A binder for this site on a flavin oxidoreductase from Actinomycetes faces a mixed chemical problem: a sheet bearing nonpolar side chains and serines, a glycine-rich loop offering mostly backbone, and charged arginines nearby. The structures and binding outcomes described here all come from computation, and none has been measured.

Target sequence: MTTAPHPSEPDRDVAHPAEAASLDGALDRESFGALFRRHPAGVAVVTLLDDGVPVGFTATSVISVSAQPAVLAFSINDTSSSWPAVSRAESVTINLLAADQRQVSTVFATSGVDRFAQADWQQLPTGEPVLRGTSGWISGHVLQRVPAGGSHLVLVAADRAQVFDAEPLVYRNRAYHQLIEYEI

Starting minibinder, 64 residues: MEFWIESEIEGNRISIKFYQRDDDGNIRVSEPTVIYVDDDTDFDERNGLLIGVIADFRAFVESS

A model of the two together, with the target as the first chain:
Amino acid sequence: MTTAPHPSEPDRDVAHPAEAASLDGALDRESFGALFRRHPAGVAVVTLLDDGVPVGFTATSVISVSAQPAVLAFSINDTSSSWPAVSRAESVTINLLAADQRQVSTVFATSGVDRFAQADWQQLPTGEPVLRGTSGWISGHVLQRVPAGGSHLVLVAADRAQVFDAEPLVYRNRAYHQLIEYEI
Amino acid sequence: MEFWIESEIEGNRISIKFYQRDDDGNIRVSEPTVIYVDDDTDFDERNGLLIGVIADFRAFVESS
Repeated sequence: MTTAPHPSEPDRDVAHPAEAASLDGALDRESFGALFRRHPAGVAVVTLLDDGVPVGFTATSVISVSAQPAVLAFSINDTSSSWPAVSRAESVTINLLAADQRQVSTVFATSGVDRFAQADWQQLPTGEPVLRGTSGWISGHVLQRVPAGGSHLVLVAADRAQVFDAEPLVYRNRAYHQLIEYEI
Repeated sequence: MEFWIESEIEGNRISIKFYQRDDDGNIRVSEPTVIYVDDDTDFDERNGLLIGVIADFRAFVESS
């Protein structure tokens, strides 16, 4: 069973070659899903402290929104075991995983395991957990949690960041990849 | 924060608007972004729809 970077609810839909999409405003859902499974995404782990307890989950929905002011967003399913903590959090850290961190991604996408016991991490002075060995991280404070039909969009104002020299981990087609620089 | 999002949920239809307040206090609002999510929407499809909403928000922010 392939583990997705989000909480592991079985995926019962299988992408198929699609019939022509409707022109009335919505693509066929199977075609849309198949298309975006092929689109590469960076892999992140969102980490936070909830009443003194470290919490974290794997996300492929982290997107930079604005550089000034520095704002990013991510999504989280309401059924995620991490959602209660995220719903209360004042601050979070976004850990951009490195190419050699597939195991970290899998652990933070797996329900029922002690994720932080299997991770190499430390805390910021403000308390947020930060994973070691990543390609970088951003910590910040939550601006908004927007309901979106069984999920929430979470907006974060970035307060601090570090960039490291590690190559990023990429997710595509339910598999992990690393980047290979194009030579000209 | 000068930007925010509001959602309106009617069954499986989710209508999302983006807002910005400029330095003069004027507010602009986007056209609605509408997505559909139901019990049959799988995890990857849901993730792709929400990524699309965030990308639309970024485009809204960049247009200011």

Each variant is made from, and compared with, the best design so far, called the template. Swaps always refer to the binder.

## Variant 1: D38I/R46P

Binder loop residue Asp38 forms a salt bridge with target Arg29, while Arg46, in the binder's helix, hydrogen-bonds to the backbone of target Gly149. Swapping both sharply reduces predicted binding. No reliable pose emerges; proline may disrupt the helix, but either lost contact could also matter.

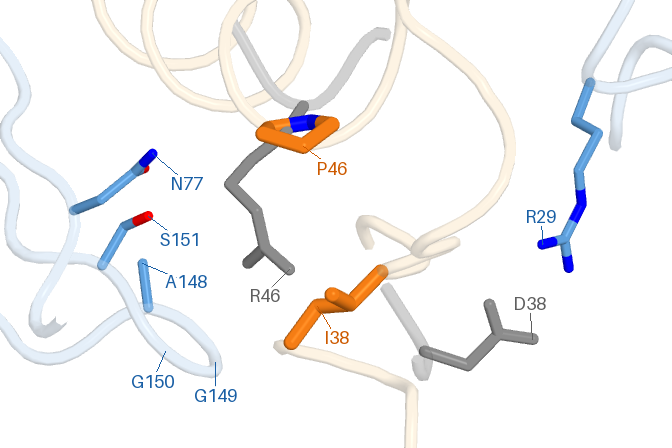
D38I/R46P laid onto the template's pose near target Arg29 and Gly149, with old side chains gray, new ones orange and target residues blue. Throughout, dashed lines are the polar contacts of just the one model drawn; the text counts only contacts that most of the models share.

## Variant 2: I16F

Ile16, on the binder's second strand, has no consistent target contact. With phenylalanine there, predicted affinity increases greatly, and this becomes the template. The ring meets target Val146, Ala148 and Leu153, probably covering nonpolar surface that isoleucine cannot reach.

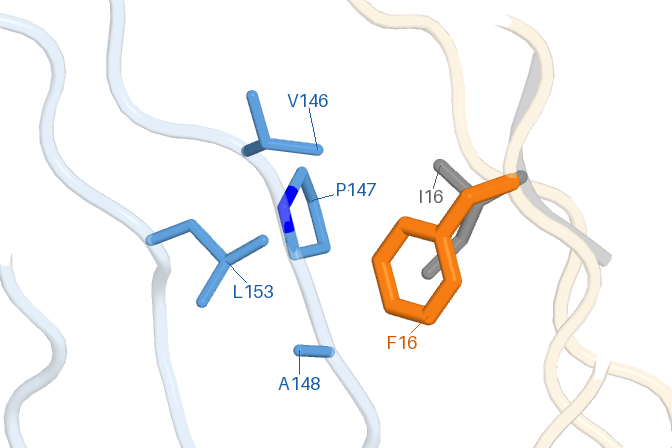
I16F beside target Val146, Ala148 and Leu153.

## Variant 3: R46N/I54F

In the binder's helix, Arg46 bonds to target Gly149 and Ser151, and Ile54 rests against target Ile63, Ala73, Phe74 and Leu153. The variant ranks far lower. Its placement is uncertain, so short reach by asparagine and crowding by phenylalanine both remain possible explanations.

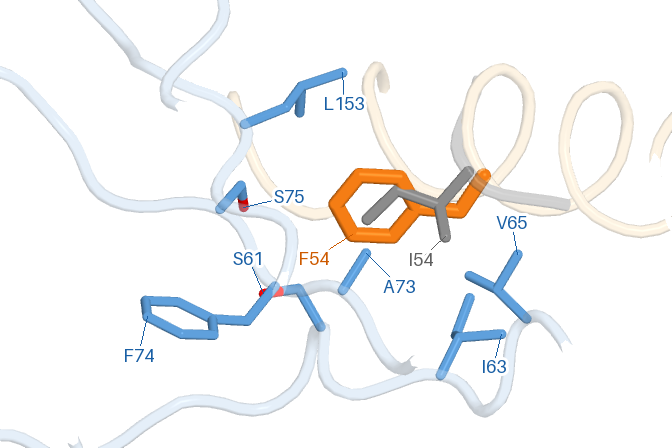
I54F overlaid on the template's pose, among target Ile63, Ala73, Phe74 and Leu153.

## Variant 4: I54L/A55L

Binder Ile54 occupies that same nonpolar patch, while its neighbor Ala55 only grazes target Ile63. The pair of swaps is computed to be favorable and is carried forward. Leu54 keeps isoleucine's partners, and Leu55 now lies against target Ile63. Extra nonpolar burial is a plausible cause, though this variant cannot separate the swaps.

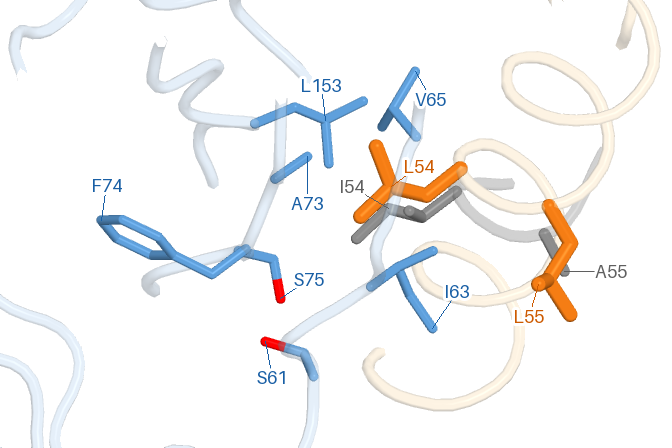
I54L/A55L with target Ile63, Ala73, Phe74 and Leu153.

## Variant 5: I14E/R46M

Ile14, on the binder's second strand, touches target Ala148, and binder Arg46 bonds to target Gly149. Predicted affinity decreases. Glu14 gains a hydrogen bond to the Gly149 backbone, but Met46 merely brushes target Ala148 and Ser151. The new bond apparently does not make up for what is lost.

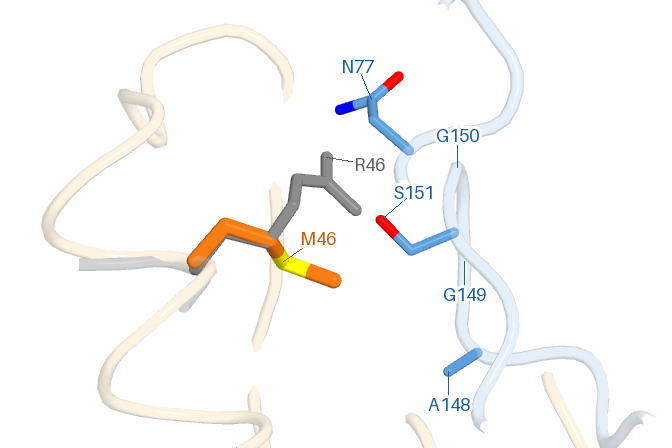
R46M near target Ala148, Gly149 and Ser151.

## Variant 6: L54E

Binder Leu54 sits among target Ile63, Ala73, Phe74 and Leu153. Glutamate here is predicted to be strongly deleterious. There is no dependable pose to inspect, but burying a carboxylate in this patch would probably strip away its water without supplying a countercharge.

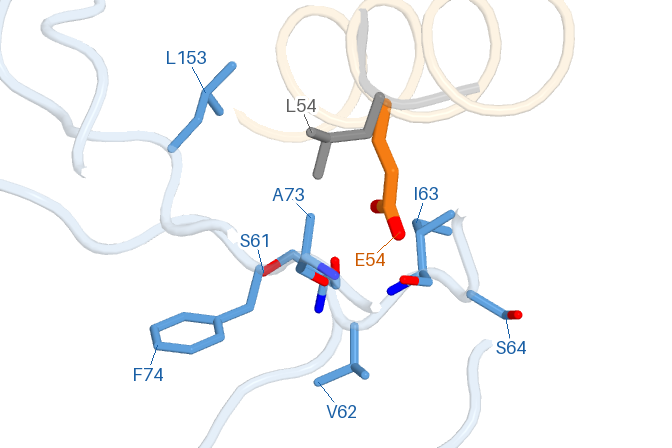
L54E placed on the template's pose, with target Ile63, Ala73, Phe74 and Leu153.

## Variant 7: I51A

Ile51, in the binder's helix, covers target Ser61 and Ile63. Trimming it to alanine reduces predicted binding. Ala51 scarcely reaches Ile63, and binder Asn47 loses its hydrogen bond to target Thr60, suggesting that the larger side chain both buries surface and steadies the helix.

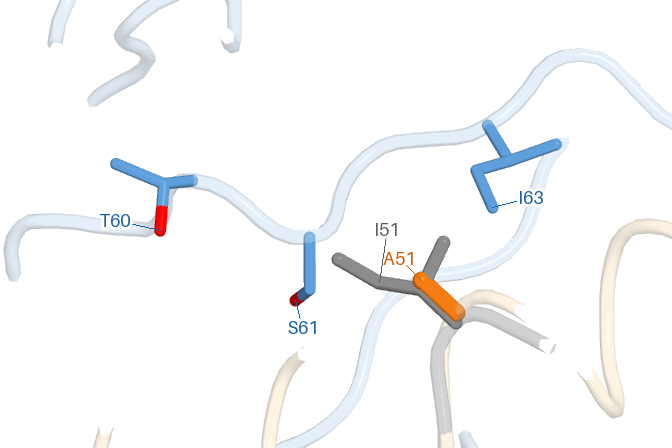
I51A beside target Thr60, Ser61 and Ile63.

## Variant 8: L50R

Binder Leu50, also helical, lies against target Ser75 and Leu153. The arginine variant ranks much lower. Arg50 retains those partners, touches target Ser151 and hydrogen-bonds to target Ser75 and Asn77, but binder Arg46 loses its bond to target Gly149. The added bonds probably fail to repay the cost of burying a charge and disturbing a neighbor.

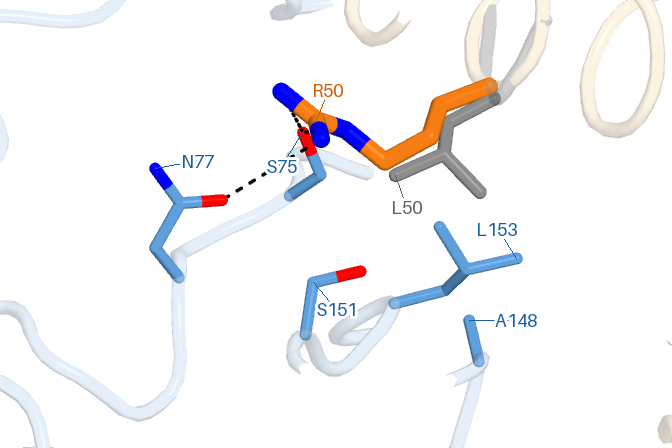
L50R with target Ser75, Asn77, Ser151 and Leu153.

## Variant 9: F3I/R46N

Phe3, on the binder's first strand, contacts target Ser66, Pro69 and Val71, while binder Arg46 holds the backbone of target Gly149. This combination is computed to be highly unfavorable. Ile3 keeps only Val71, Asn46 finds no lasting partner, and binder Asp44 and Glu45 lose salt bridges to target Arg37 and Arg29, respectively. Losing Arg46 is a recurring suspect, although either swap could contribute.

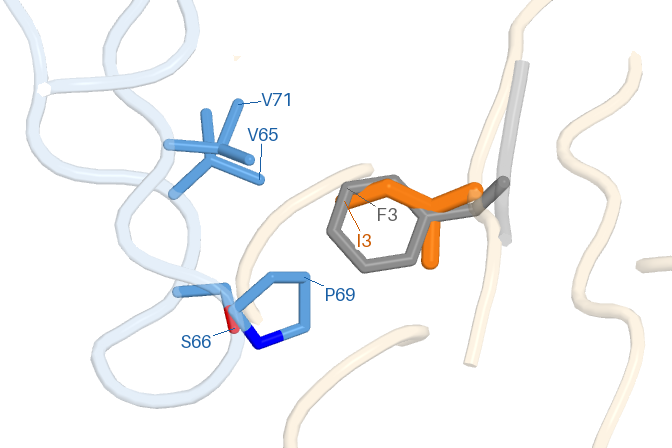
F3I near target Ser66, Pro69 and Val71.

## Variant 10: D38E/R46S

Binder Asp38 pairs with target Arg29, and binder Arg46 with target Gly149. Predicted affinity decreases steeply. Glu38 touches Arg29 without a salt bridge, Ser46 makes no sustained contact, and binder Asp44 loses its bridge to target Arg37. The polar contacts seem to loosen together, leaving each swap's share unclear.

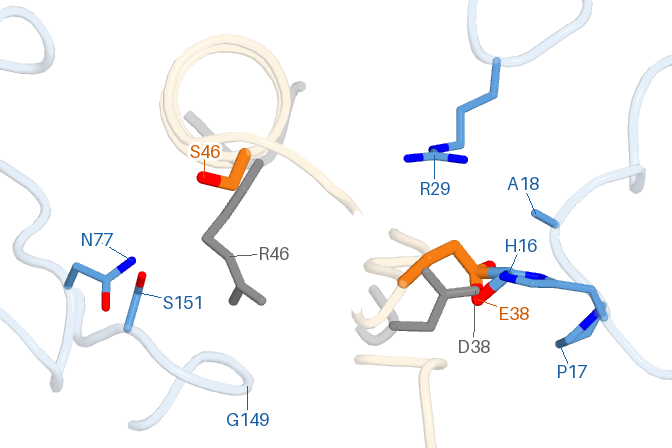
D38E/R46S with target Arg29, Gly149 and Ser151.

## Variant 11: L54I

This swap returns binder Leu54, which touches target Ile63, Ala73, Phe74 and Leu153, to isoleucine. Predicted binding is essentially unchanged, and the template keeps leucine. Ile54 meets the same residues, so either isomer appears to fit. Because binder Leu55 is still present, the gain in variant 4 most likely comes from A55L.

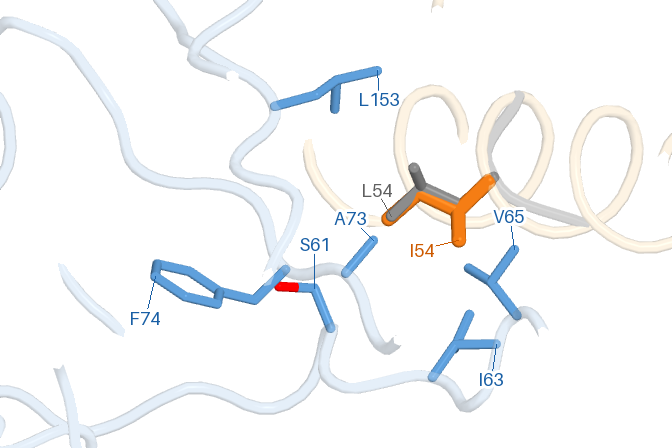
L54I among target Ile63, Ala73, Phe74 and Leu153.

## Variant 12: T41M

Thr41, in a binder loop, hydrogen-bonds to target Arg29. Methionine is predicted to be neutral and is not kept. Met41 only skims Arg29, while binder Asp42 gains a salt bridge to target Arg174. The lost bond may be worth little, or the new bridge may offset it.

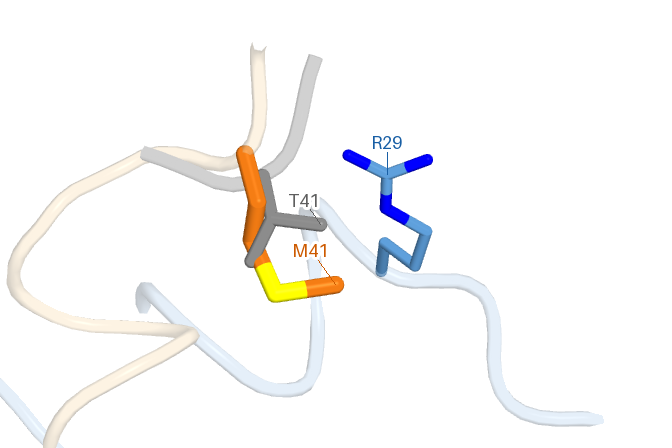
T41M beside target Arg29.

## Variant 13: R46S

Here binder Arg46, with its bond to the backbone of target Gly149, is swapped alone. Predicted binding is greatly reduced. Ser46 has no stable contact, presumably being too short to reach the loop. This isolates the arginine's importance, and its loss could explain the lower ranks of the earlier paired swaps at this position.

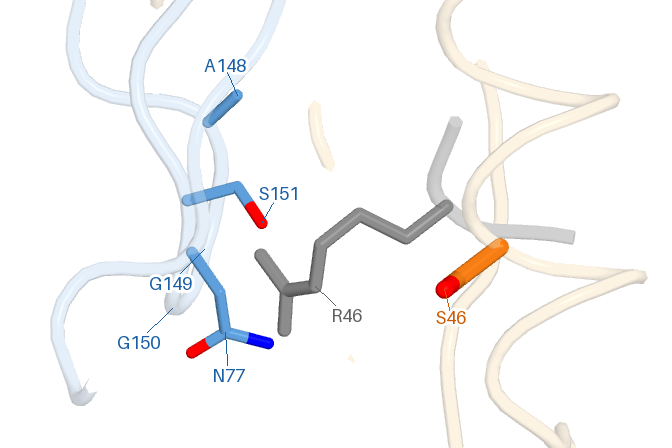
R46S near target Ala148, Gly149, Gly150 and Ser151.

## Variant 14: V37Y/V61I

Binder loop residue Val37 lightly touches target Gly149, and Val61, late in the binder's helix, contacts target Val65. The variant ranks about level with the template, which stays. Tyr37 hydrogen-bonds to the backbone of target Ala148 and Gly150, but Ile61 makes only glancing contact and salt bridges to target Arg29 and Arg37 disappear. Gains and losses may cancel.

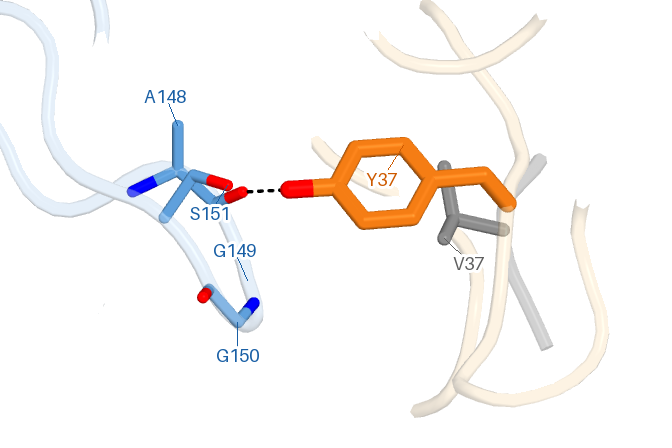
V37Y beside target Ala148, Gly149 and Gly150.

## Variant 15: F3I/I14T

On the binder's strands, Phe3 touches target Ser66, Pro69 and Val71, and Ile14 touches target Ala148. Predicted binding is improved, and both swaps enter the template. Ile3 retains only Val71, and Thr14 still meets Ala148. Binder Met1, Val37 and Val53 gain contacts with target Pro69, Gly149 and Leu153, respectively. Smaller side chains may let the binder settle differently, but neither swap can be credited alone.

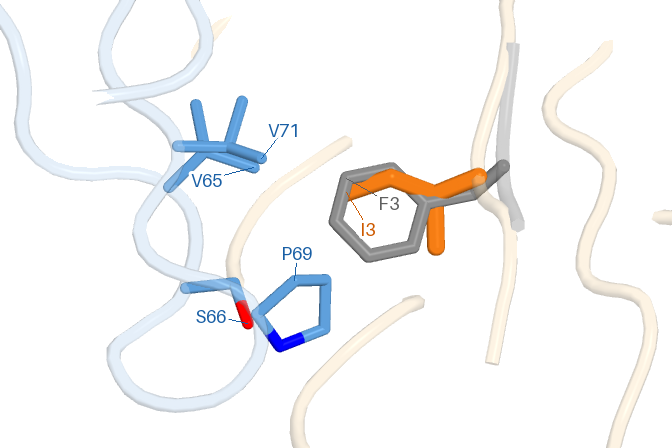
F3I with target Val65, Ser66, Pro69 and Val71.

## Variant 16: I5A

Ile5, on the binder's first strand, makes a backbone hydrogen bond to target Gln144 and rests on target Val146 and Leu155. Alanine leaves predicted binding about unchanged and is not adopted. The side-chain contacts vanish while the backbone bond survives, suggesting that the main chain matters more here.

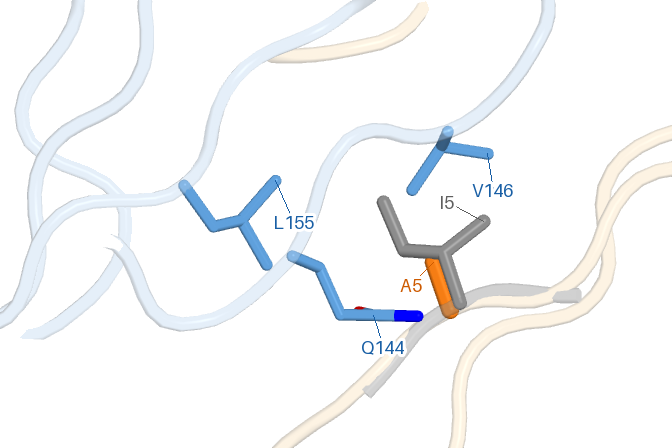
I5A near target Gln144, Val146 and Leu155.

## Variant 17: F57L

Phe57, in the binder's helix, spans target Val65 and Leu155. The swap is predicted to be neutral, so the template stands. Leu57 keeps only Val65, and binder Ile3 loses contact with target Val71. The contacts do not explain why these losses are tolerated.

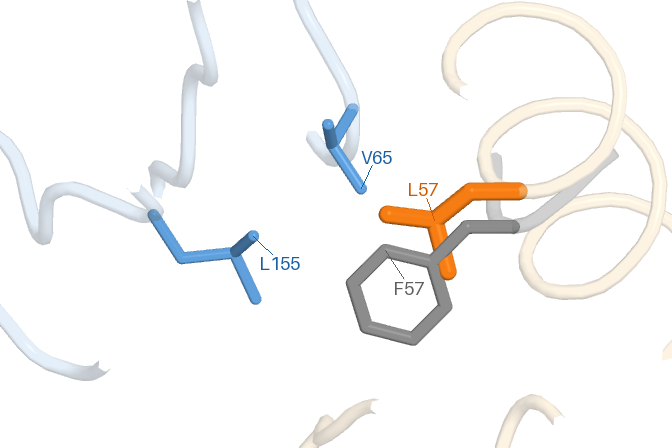
F57L beside target Val65 and Leu155.

## What the predictions favor

The best design is variant 15, which carries F3I/I14T/I16F/I54L/A55L and ranks far higher than the start.

Final sequence: MEIWIESEIEGNRTSFKFYQRDDDGNIRVSEPTVIYVDDDTDFDERNGLLIGVLLDFRAFVESS

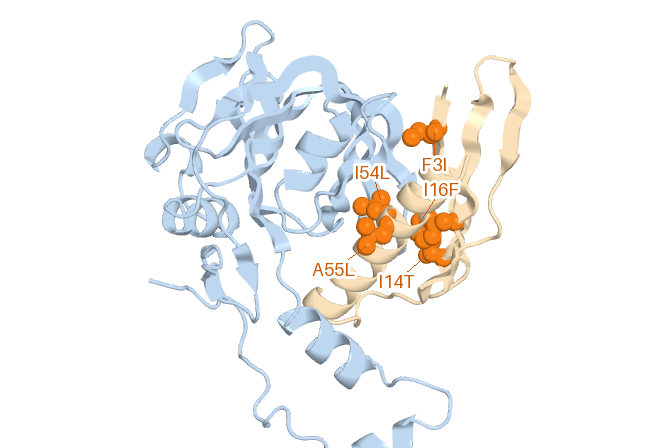
The whole final complex, with the target pale blue, the binder pale orange and side chains that differ from the start as orange spheres.

The predictions favor a nonpolar binder face against the target's sheet. That means phenylalanine at binder position 16, reaching target Val146, Ala148 and Leu153, and a helix presenting Leu50, Ile51, leucine or isoleucine at 54, and probably Leu55 to the surface around target Ile63 and Leu153. Beside this core they favor binder Arg46, long enough to hydrogen-bond to the backbone of target Gly149. Binder Ile3 and Thr14 are favored as a pair, while positions 5, 37, 41, 57 and 61 tolerate the swaps tried.

The changes to avoid are replacing Arg46, putting charge at binder position 50 or 54, and shrinking Ile51 to alanine. In these variants, extra hydrogen bonds bring no predicted benefit when existing contacts are lost along the way.